Engineer: The target is the DUF4949 domain-containing protein from Legionella.

Target sequence: MTFRAKLVAFASALVFAGATFASQENVCPKLGTIQDEGLSLALPIFGNFFAAGQLSNFNMDSIWAFAIAPVEADSEDDAINTGNDILSGMNAPGVVLDKGFCVYDTGNPDTFAVAIEGEMFPIMKIKQYIHRFH

Starting minibinder sequence: QEEVVDFSKLGLPEDTRKERAKRLAEQFVEYVDEYVNTDDEEERERLRRIIARLALQLLMNMELLDEETFRSVVRALRKVAQ

The predicted pose of the binder on its target:
Amino acid sequence: MTFRAKLVAFASALVFAGATFASQENVCPKLGTIQDEGLSLALPIFGNFFAAGQLSNFNMDSIWAFAIAPVEADSEDDAINTGNDILSGMNAPGVVLDKGFCVYDTGNPDTFAVAIEGEMFPIMKIKQYIHRFH
Amino acid sequence: QEEVVDFSKLGLPEDTRKERAKRLAEQFVEYVDEYVNTDDEEERERLRRIIARLALQLLMNMELLDEETFRSVVRALRKVAQ
């Protein structure tokens, strides 16, 4: 058995270990994990305001969409940078509103942050926004 | 069970879709206000499910909200997170 075979087996075991902890179905993506990945998407909402976000599993067993909104910016890149600044200042864990729907306190009364499991929030909605403006 | 509806697919005039989204936002704010003022955990659980469904509908249709209405939804969402 080669070094590569040992690495593959190890990675597979880690995936199964994550799946066996499914007893915590009503949990949110960890804020620290979201912060480590950062935001890479922005969607215009109205005027100079955007939703800044990320699509990732965030070490969960499915795909989640995380978003901070509204973010005032003069471009999508500016919105991503501003969103990441807001994200870096957050320190409270998410609150489960319903299965697959978490809300996070940004520390700012004029800004919300949410994480929605991909099956609940269609990824195609994000694509539709991007397509509409390009 | 109930699916979140993208109002853009209903074939309705834009003003009608905007009016529908505004009414949804007003309902959402009212339910959140009830939630934060309710001490009964069983009632809070019921309200959370209603609030979550309304929030998903609003997020699906957030481009239909005027700025004032959107800000009221943002403030309500933050109250739930606290």

Analyst: All structures and binding outcomes here are computed predictions, not laboratory measurements.

Engineer: Binder Phe70, in helix 3, rests against target Ile45, Phe46, Pro70 and Phe112. How does F70M compare with the starting design?

Analyst: It probably outperforms it, and becomes the reference, the best design so far, on which further edits are made. Met70 keeps only target Phe46 and Pro70, but the pose shifts: binder Met62 reaches target Phe112, binder Glu67 meets target Phe49, and binder Arg71 forms a salt bridge with target Asp110. Flexible methionine may let the helices settle where a rigid ring cannot.

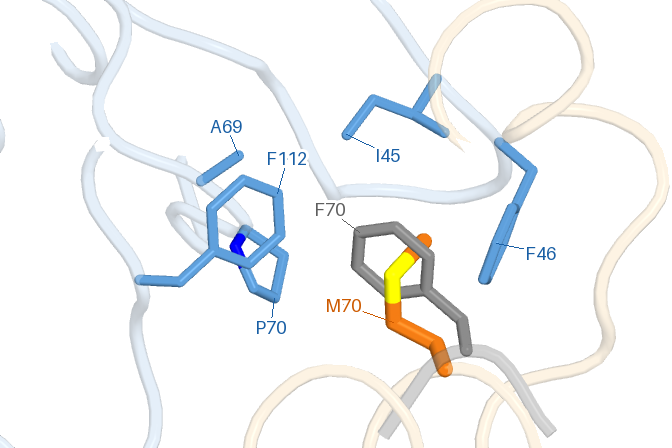
F70M beside target Ile45, Phe46, Pro70 and Phe112, with the old side chain gray, the new one orange and target residues blue. Here and below, any dashes link polar atoms that lie close in one sampled model; some don't hold up in repeat predictions, and the text doesn't count them.

Engineer: Binder Met70 touches target Phe46 and Pro70, binder Val80 grazes target Val95 and Leu97, and binder Gln82 grazes target Asp105. Does M70V+V80W+Q82N reduce binding?

Analyst: Yes, predicted binding drops sharply. Val70 retains only target Pro70, Trp80 leans on target Leu97, and Asn82 stays marginal. Valine may be too short to reach target Phe46, though the bulky tryptophan could also contribute.

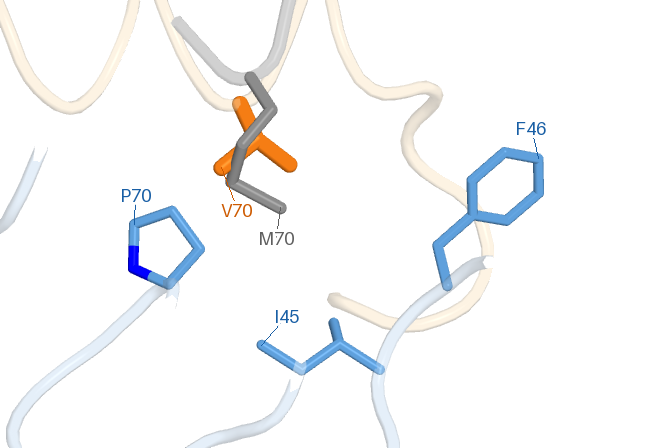
M70V near target Ile45, Phe46 and Pro70.

Engineer: What's the verdict on K9S+M60A+M70F? Binder Lys9 has no stable contact, while binder Met60 touches target Pro122 and Lys125, with a backbone hydrogen bond to the latter. Met70 still sits against target Phe46 and Pro70.

Analyst: Unfavourable, with weaker predicted binding. Neither Ser9 nor Ala60 engages the target. Phe70 regains target Phe112, but binder Leu59, Met62 and Glu67 lose target Phe101, Phe112 and Phe49, respectively. Restoring the ring may undo the earlier shift, although this mutant doesn't isolate that edit.

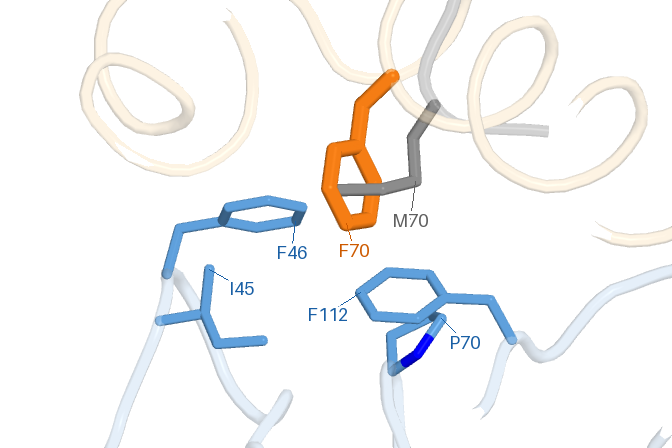
M70F among target Ile45, Phe46, Pro70 and Phe112.

Engineer: Binder Ile51, in helix 2, lies against Leu97 on a target strand. Evaluate I51H.

Analyst: It probably underperforms the reference. His51 gives up that leucine and only brushes target Asp98. A polar ring is likely a poorer partner for leucine than a branched hydrocarbon is.

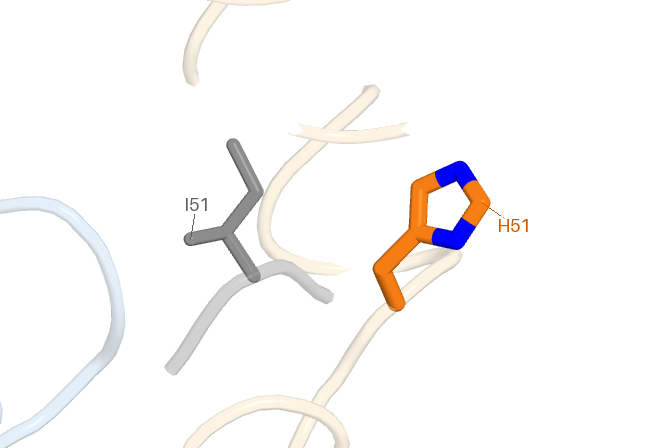
I51H, with the old binder laid onto the new pose and no target residue near enough to draw.

Engineer: Next door, binder Ala52 nestles against target Leu97, Asp98 and Phe101. Does A52W reduce binding?

Analyst: Yes, a large loss is predicted. The binder can't be placed reliably, so its new contacts are unknown. A space that suits a methyl group probably has no room for an indole.

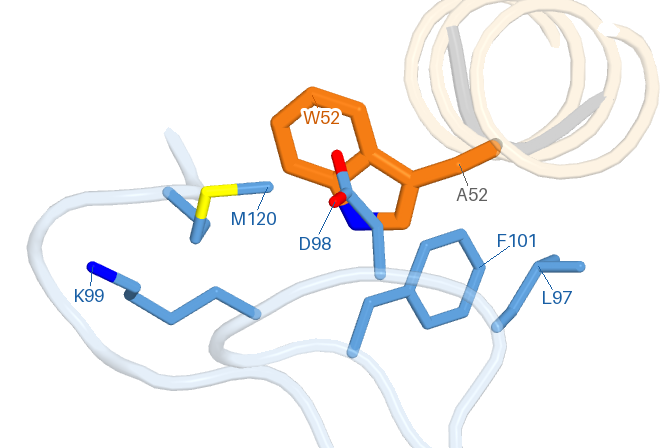
A52W laid onto the earlier design's pose, near target Leu97, Asp98 and Phe101.

Engineer: Binder Lys9 makes no lasting contact, Arg71 pairs with target Asp110, and binder Val74 fits among target Pro70, Asp110, Thr111 and Phe112. What's the verdict on K9M+R71V+V74H?

Analyst: Strongly unfavourable, with much weaker predicted binding and no trustworthy pose. Removing the salt bridge and crowding the valine's site are both plausible causes, but their effects can't be separated here.

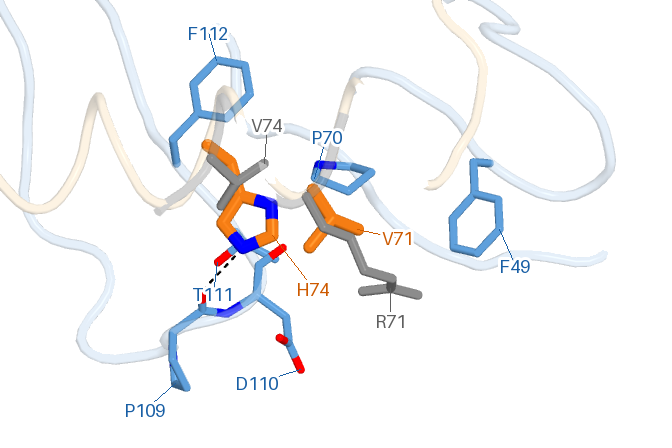
V74H and R71V with target Phe49, Pro70, Asp110 and Phe112.

Engineer: Evaluate L56A+L65M+A81G. Binder Leu56 contacts target Phe101 and Ile116, binder Leu65 skims target Phe46, and binder Ala81 meets target Val103, Tyr104 and Asp105.

Analyst: It probably falls far below the reference. Ala56 touches target Phe101 and Phe121 but not Ile116, Met65 still skims target Phe46, and Gly81 hardly reaches target Val95 and Val103. Binder Met62 also loses target Phe112, and binder Arg71 its salt bridge. Shrinking side chains likely buries less nonpolar surface, and glycine may loosen the helix, but no single edit can be blamed.

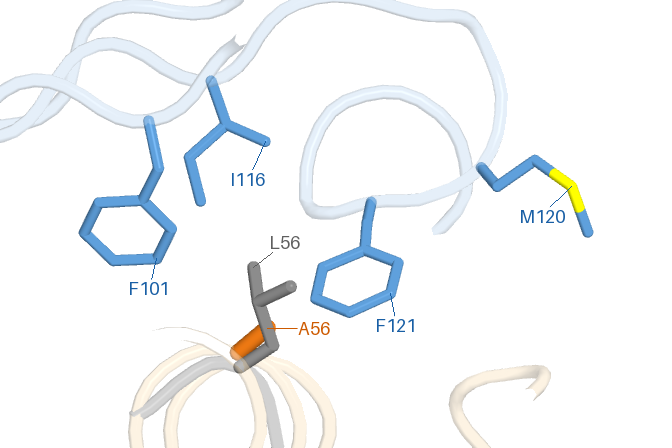
L56A beside target Phe101, Ile116, Met120 and Phe121.

Engineer: Asp66, in a binder loop, only grazes target Phe46. Does D66H reduce binding?

Analyst: No, predicted binding holds. His66 has no persistent contact, so this side chain probably matters little to the interface. The reference keeps Asp66.

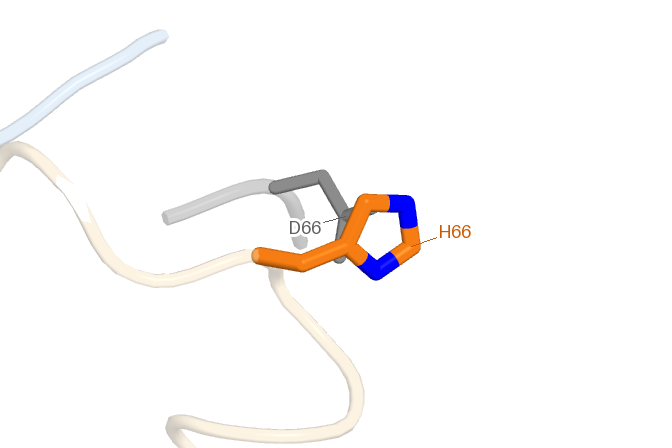
D66H, with no target residue close enough to draw.

Engineer: What's the verdict on V74K alone? It replaces the binder valine tucked against target Pro70, Asp110, Thr111 and Phe112.

Analyst: Unfavourable, with far weaker binding expected. No dependable pose emerges. Despite the nearby aspartate, the site seems to need something compact and nonpolar, since burying a charge is costly. That also fits the mutant carrying histidine here.

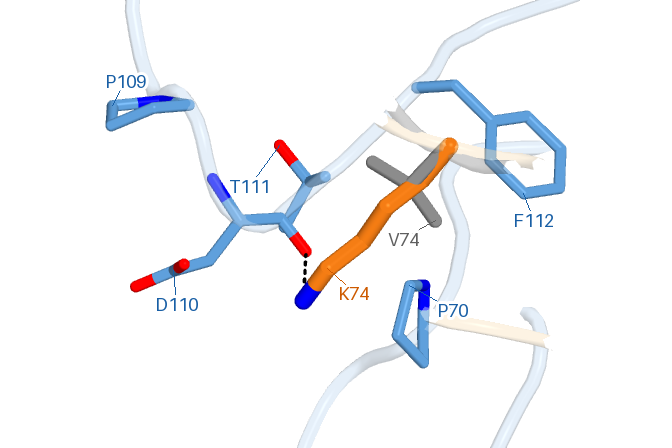
V74K near target Pro70, Asp110, Thr111 and Phe112.

Engineer: At the end of helix 3, binder Ala81 touches target Val103, Tyr104 and Asp105. Evaluate A81L.

Analyst: It probably outperforms the reference, and is carried forward with F70M. Leu81 keeps those partners and adds target Val95, apparently filling nonpolar space over the strands. Elsewhere, binder Glu63 gains target Ile45, binder Arg78 trades contact with target Asn108 for a hydrogen bond to Thr106, and binder Met62 loses target Phe112.

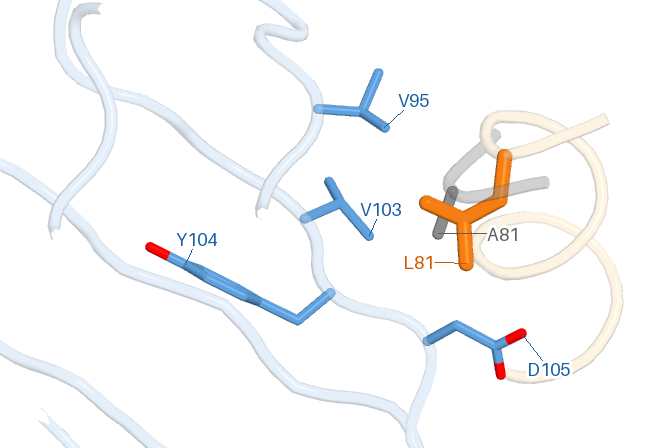
A81L with target Val95, Val103, Tyr104 and Asp105.

Engineer: Binder Arg49, in helix 2, just brushes target Asp98. Does R49K reduce binding?

Analyst: No, modelled binding holds, and the reference stays as it is. Lys49 forms a salt bridge with that aspartate, but the attraction may do little more than repay the cost of displacing water from the charges.

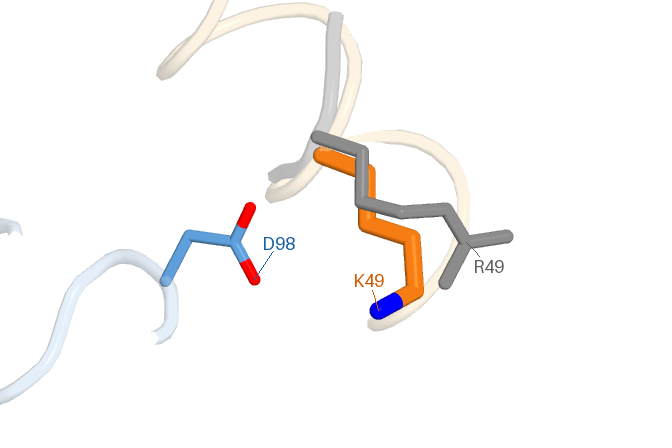
R49K beside target Asp98.

Engineer: Binder Met60 now lies against target Phe121, Pro122 and Lys125. What's the verdict on M60A alone?

Analyst: Neutral. Predicted binding is about unchanged, and Met60 stays. Ala60 loses those contacts while binder Met62 regains target Phe112, so the methionine at 60 seems dispensable or easily compensated for.

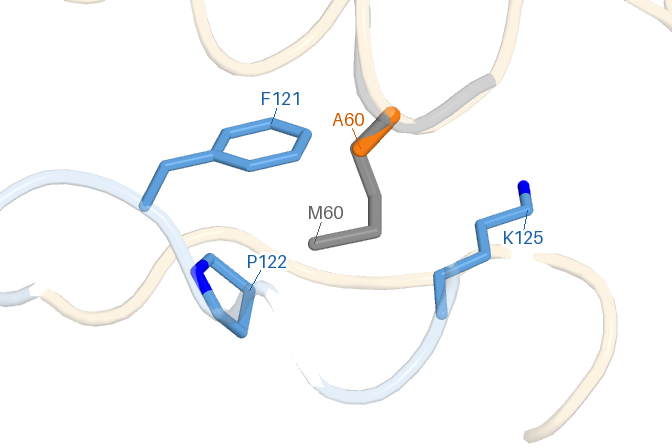
M60A near target Phe121, Pro122 and Lys125.

Engineer: Binder Glu63 leans on target Ile45. Evaluate E63N.

Analyst: It probably matches the reference and isn't kept. Asn63 only grazes target Ile45 and Phe46, while binder Met62, Glu67 and Met70 pick up target Phe112, Phe46 and Phe49, respectively. Small gains and losses may cancel.

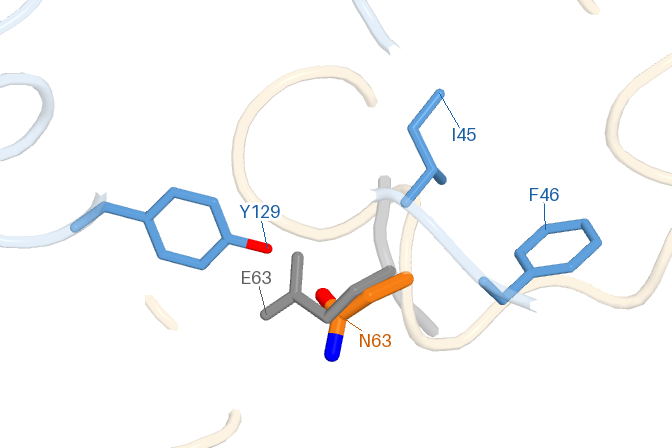
E63N with target Ile45, Phe46 and Tyr129.

Engineer: Binder Glu67, early in helix 3, touches target Phe49. Does E67L reduce binding?

Analyst: No, binding is expected to hold, so the reference stands. Leu67 contacts target Phe46 and Phe49, binder Leu56 gains target Phe121, and binder Arg78 loses its hydrogen bond to target Thr106. Leucine should suit those rings, and the contacts don't clearly explain why no gain follows.

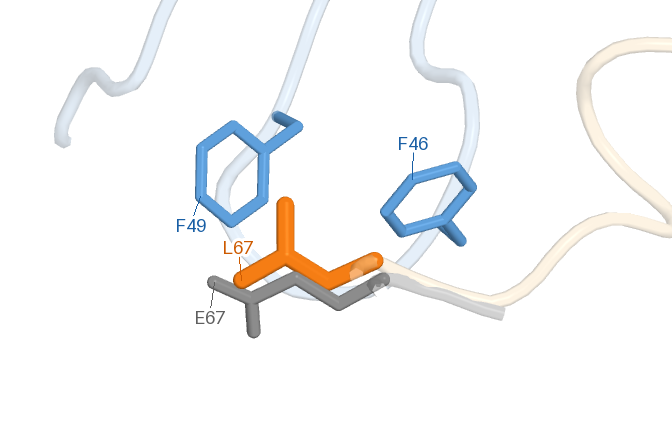
E67L beside target Phe46 and Phe49.

Engineer: Binder Leu59, in helix 2, sits against target Phe101 and Phe112. What's the verdict on L59W?

Analyst: Unfavourable, with a large predicted loss. Trp59 instead touches target Ala67, Val114 and Ile116. Binder Arg48 and Ile51 both lose target Leu97, and binder Arg78 loses its hydrogen bond. The big ring probably levers part of helix 2 away from the target.

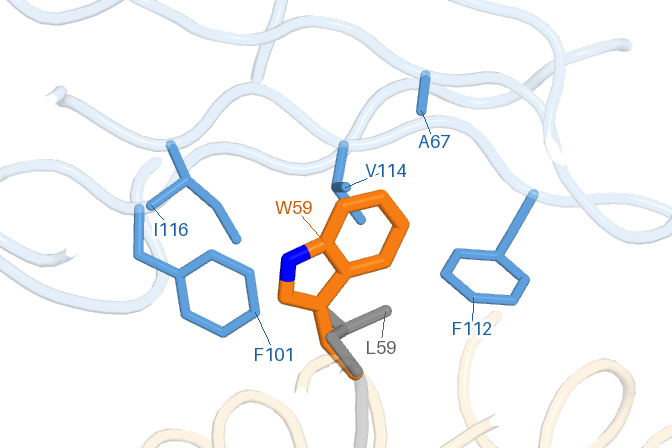
L59W among target Ala67, Phe101, Phe112, Val114 and Ile116.

Engineer: Evaluate R49K+E67L+L77F. Binder Arg49 brushes target Asp98, binder Glu67 touches target Phe49, and binder Leu77, in helix 3, rests on target Val103 and Phe112.

Analyst: It probably outperforms the reference, and all three edits are kept. Lys49 makes a salt bridge with target Asp98, Leu67 covers target Phe46 and Phe49, and Phe77 adds target Phe101 and Val114 to the leucine's partners. Binder Arg78 loses its bond to target Thr106. R49K and E67L are each neutral on the same reference, which points to the ring's broader coverage of the strands. However, L77F never appears alone, so the edits may cooperate.

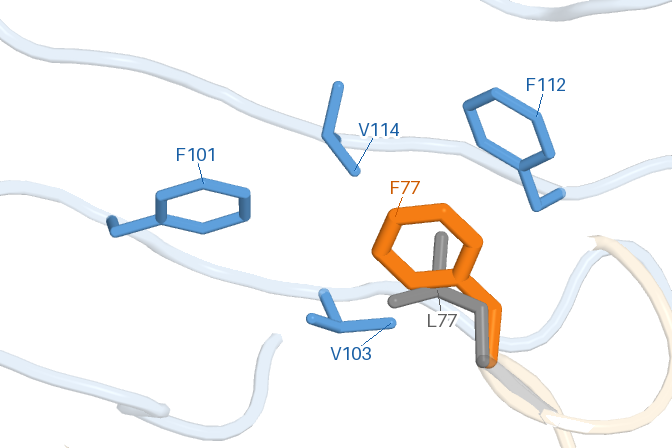
L77F with target Phe101, Val103, Phe112 and Val114.

Engineer: Which design is best overall?

Analyst: The one carrying R49K+E67L+F70M+L77F+A81L. It is predicted to bind far better than the start, with a confidently modelled interface.

Final sequence: QEEVVDFSKLGLPEDTRKERAKRLAEQFVEYVDEYVNTDDEEERERLRKIIARLALQLLMNMELLDLETMRSVVRAFRKVLQ

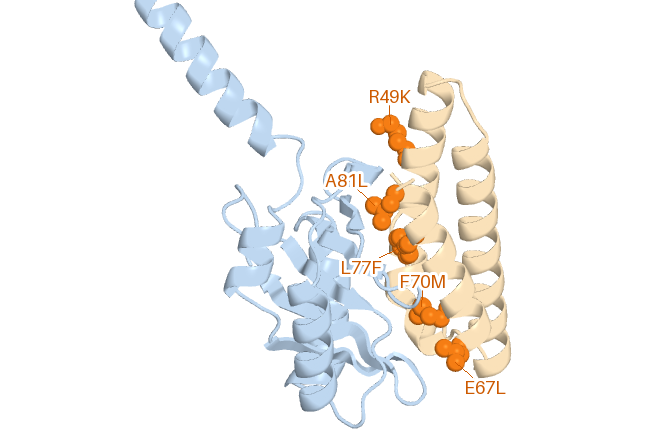
The whole final complex, with the target pale blue, the binder pale orange and side chains that differ from the start as orange spheres.

Engineer: What does this target want from a binder?

Analyst: The predictions favour two helices laying well-sized nonpolar side chains across the target's strands. On binder helix 3, that means flexible methionine at 70 against target Phe46 and Pro70, compact valine at 74 beside target Phe112, and leucine at 81 reaching target Val95. Phenylalanine at 77 probably helps by spanning target Phe101, Val103, Phe112 and Val114.

On binder helix 2, they favour isoleucine at 51 and small alanine at 52 against target Leu97, and leucine at 59 against target Phe101 and Phe112. Leucine at 56 looks worth keeping too, though the evidence comes from a combined mutant. Binder positions 49, 60, 63, 66 and 67 tolerate the edits tried, and an extra salt bridge or nonpolar contact there brings no clear predicted gain alone.

The predictions argue against tryptophan at binder positions 52 and 59, histidine at 51, and long or polar side chains at 74. Less directly, they discourage shortening the side chains at 56, 70 and 81. Added bulk appears to pay where the target leaves room, toward the end of helix 3.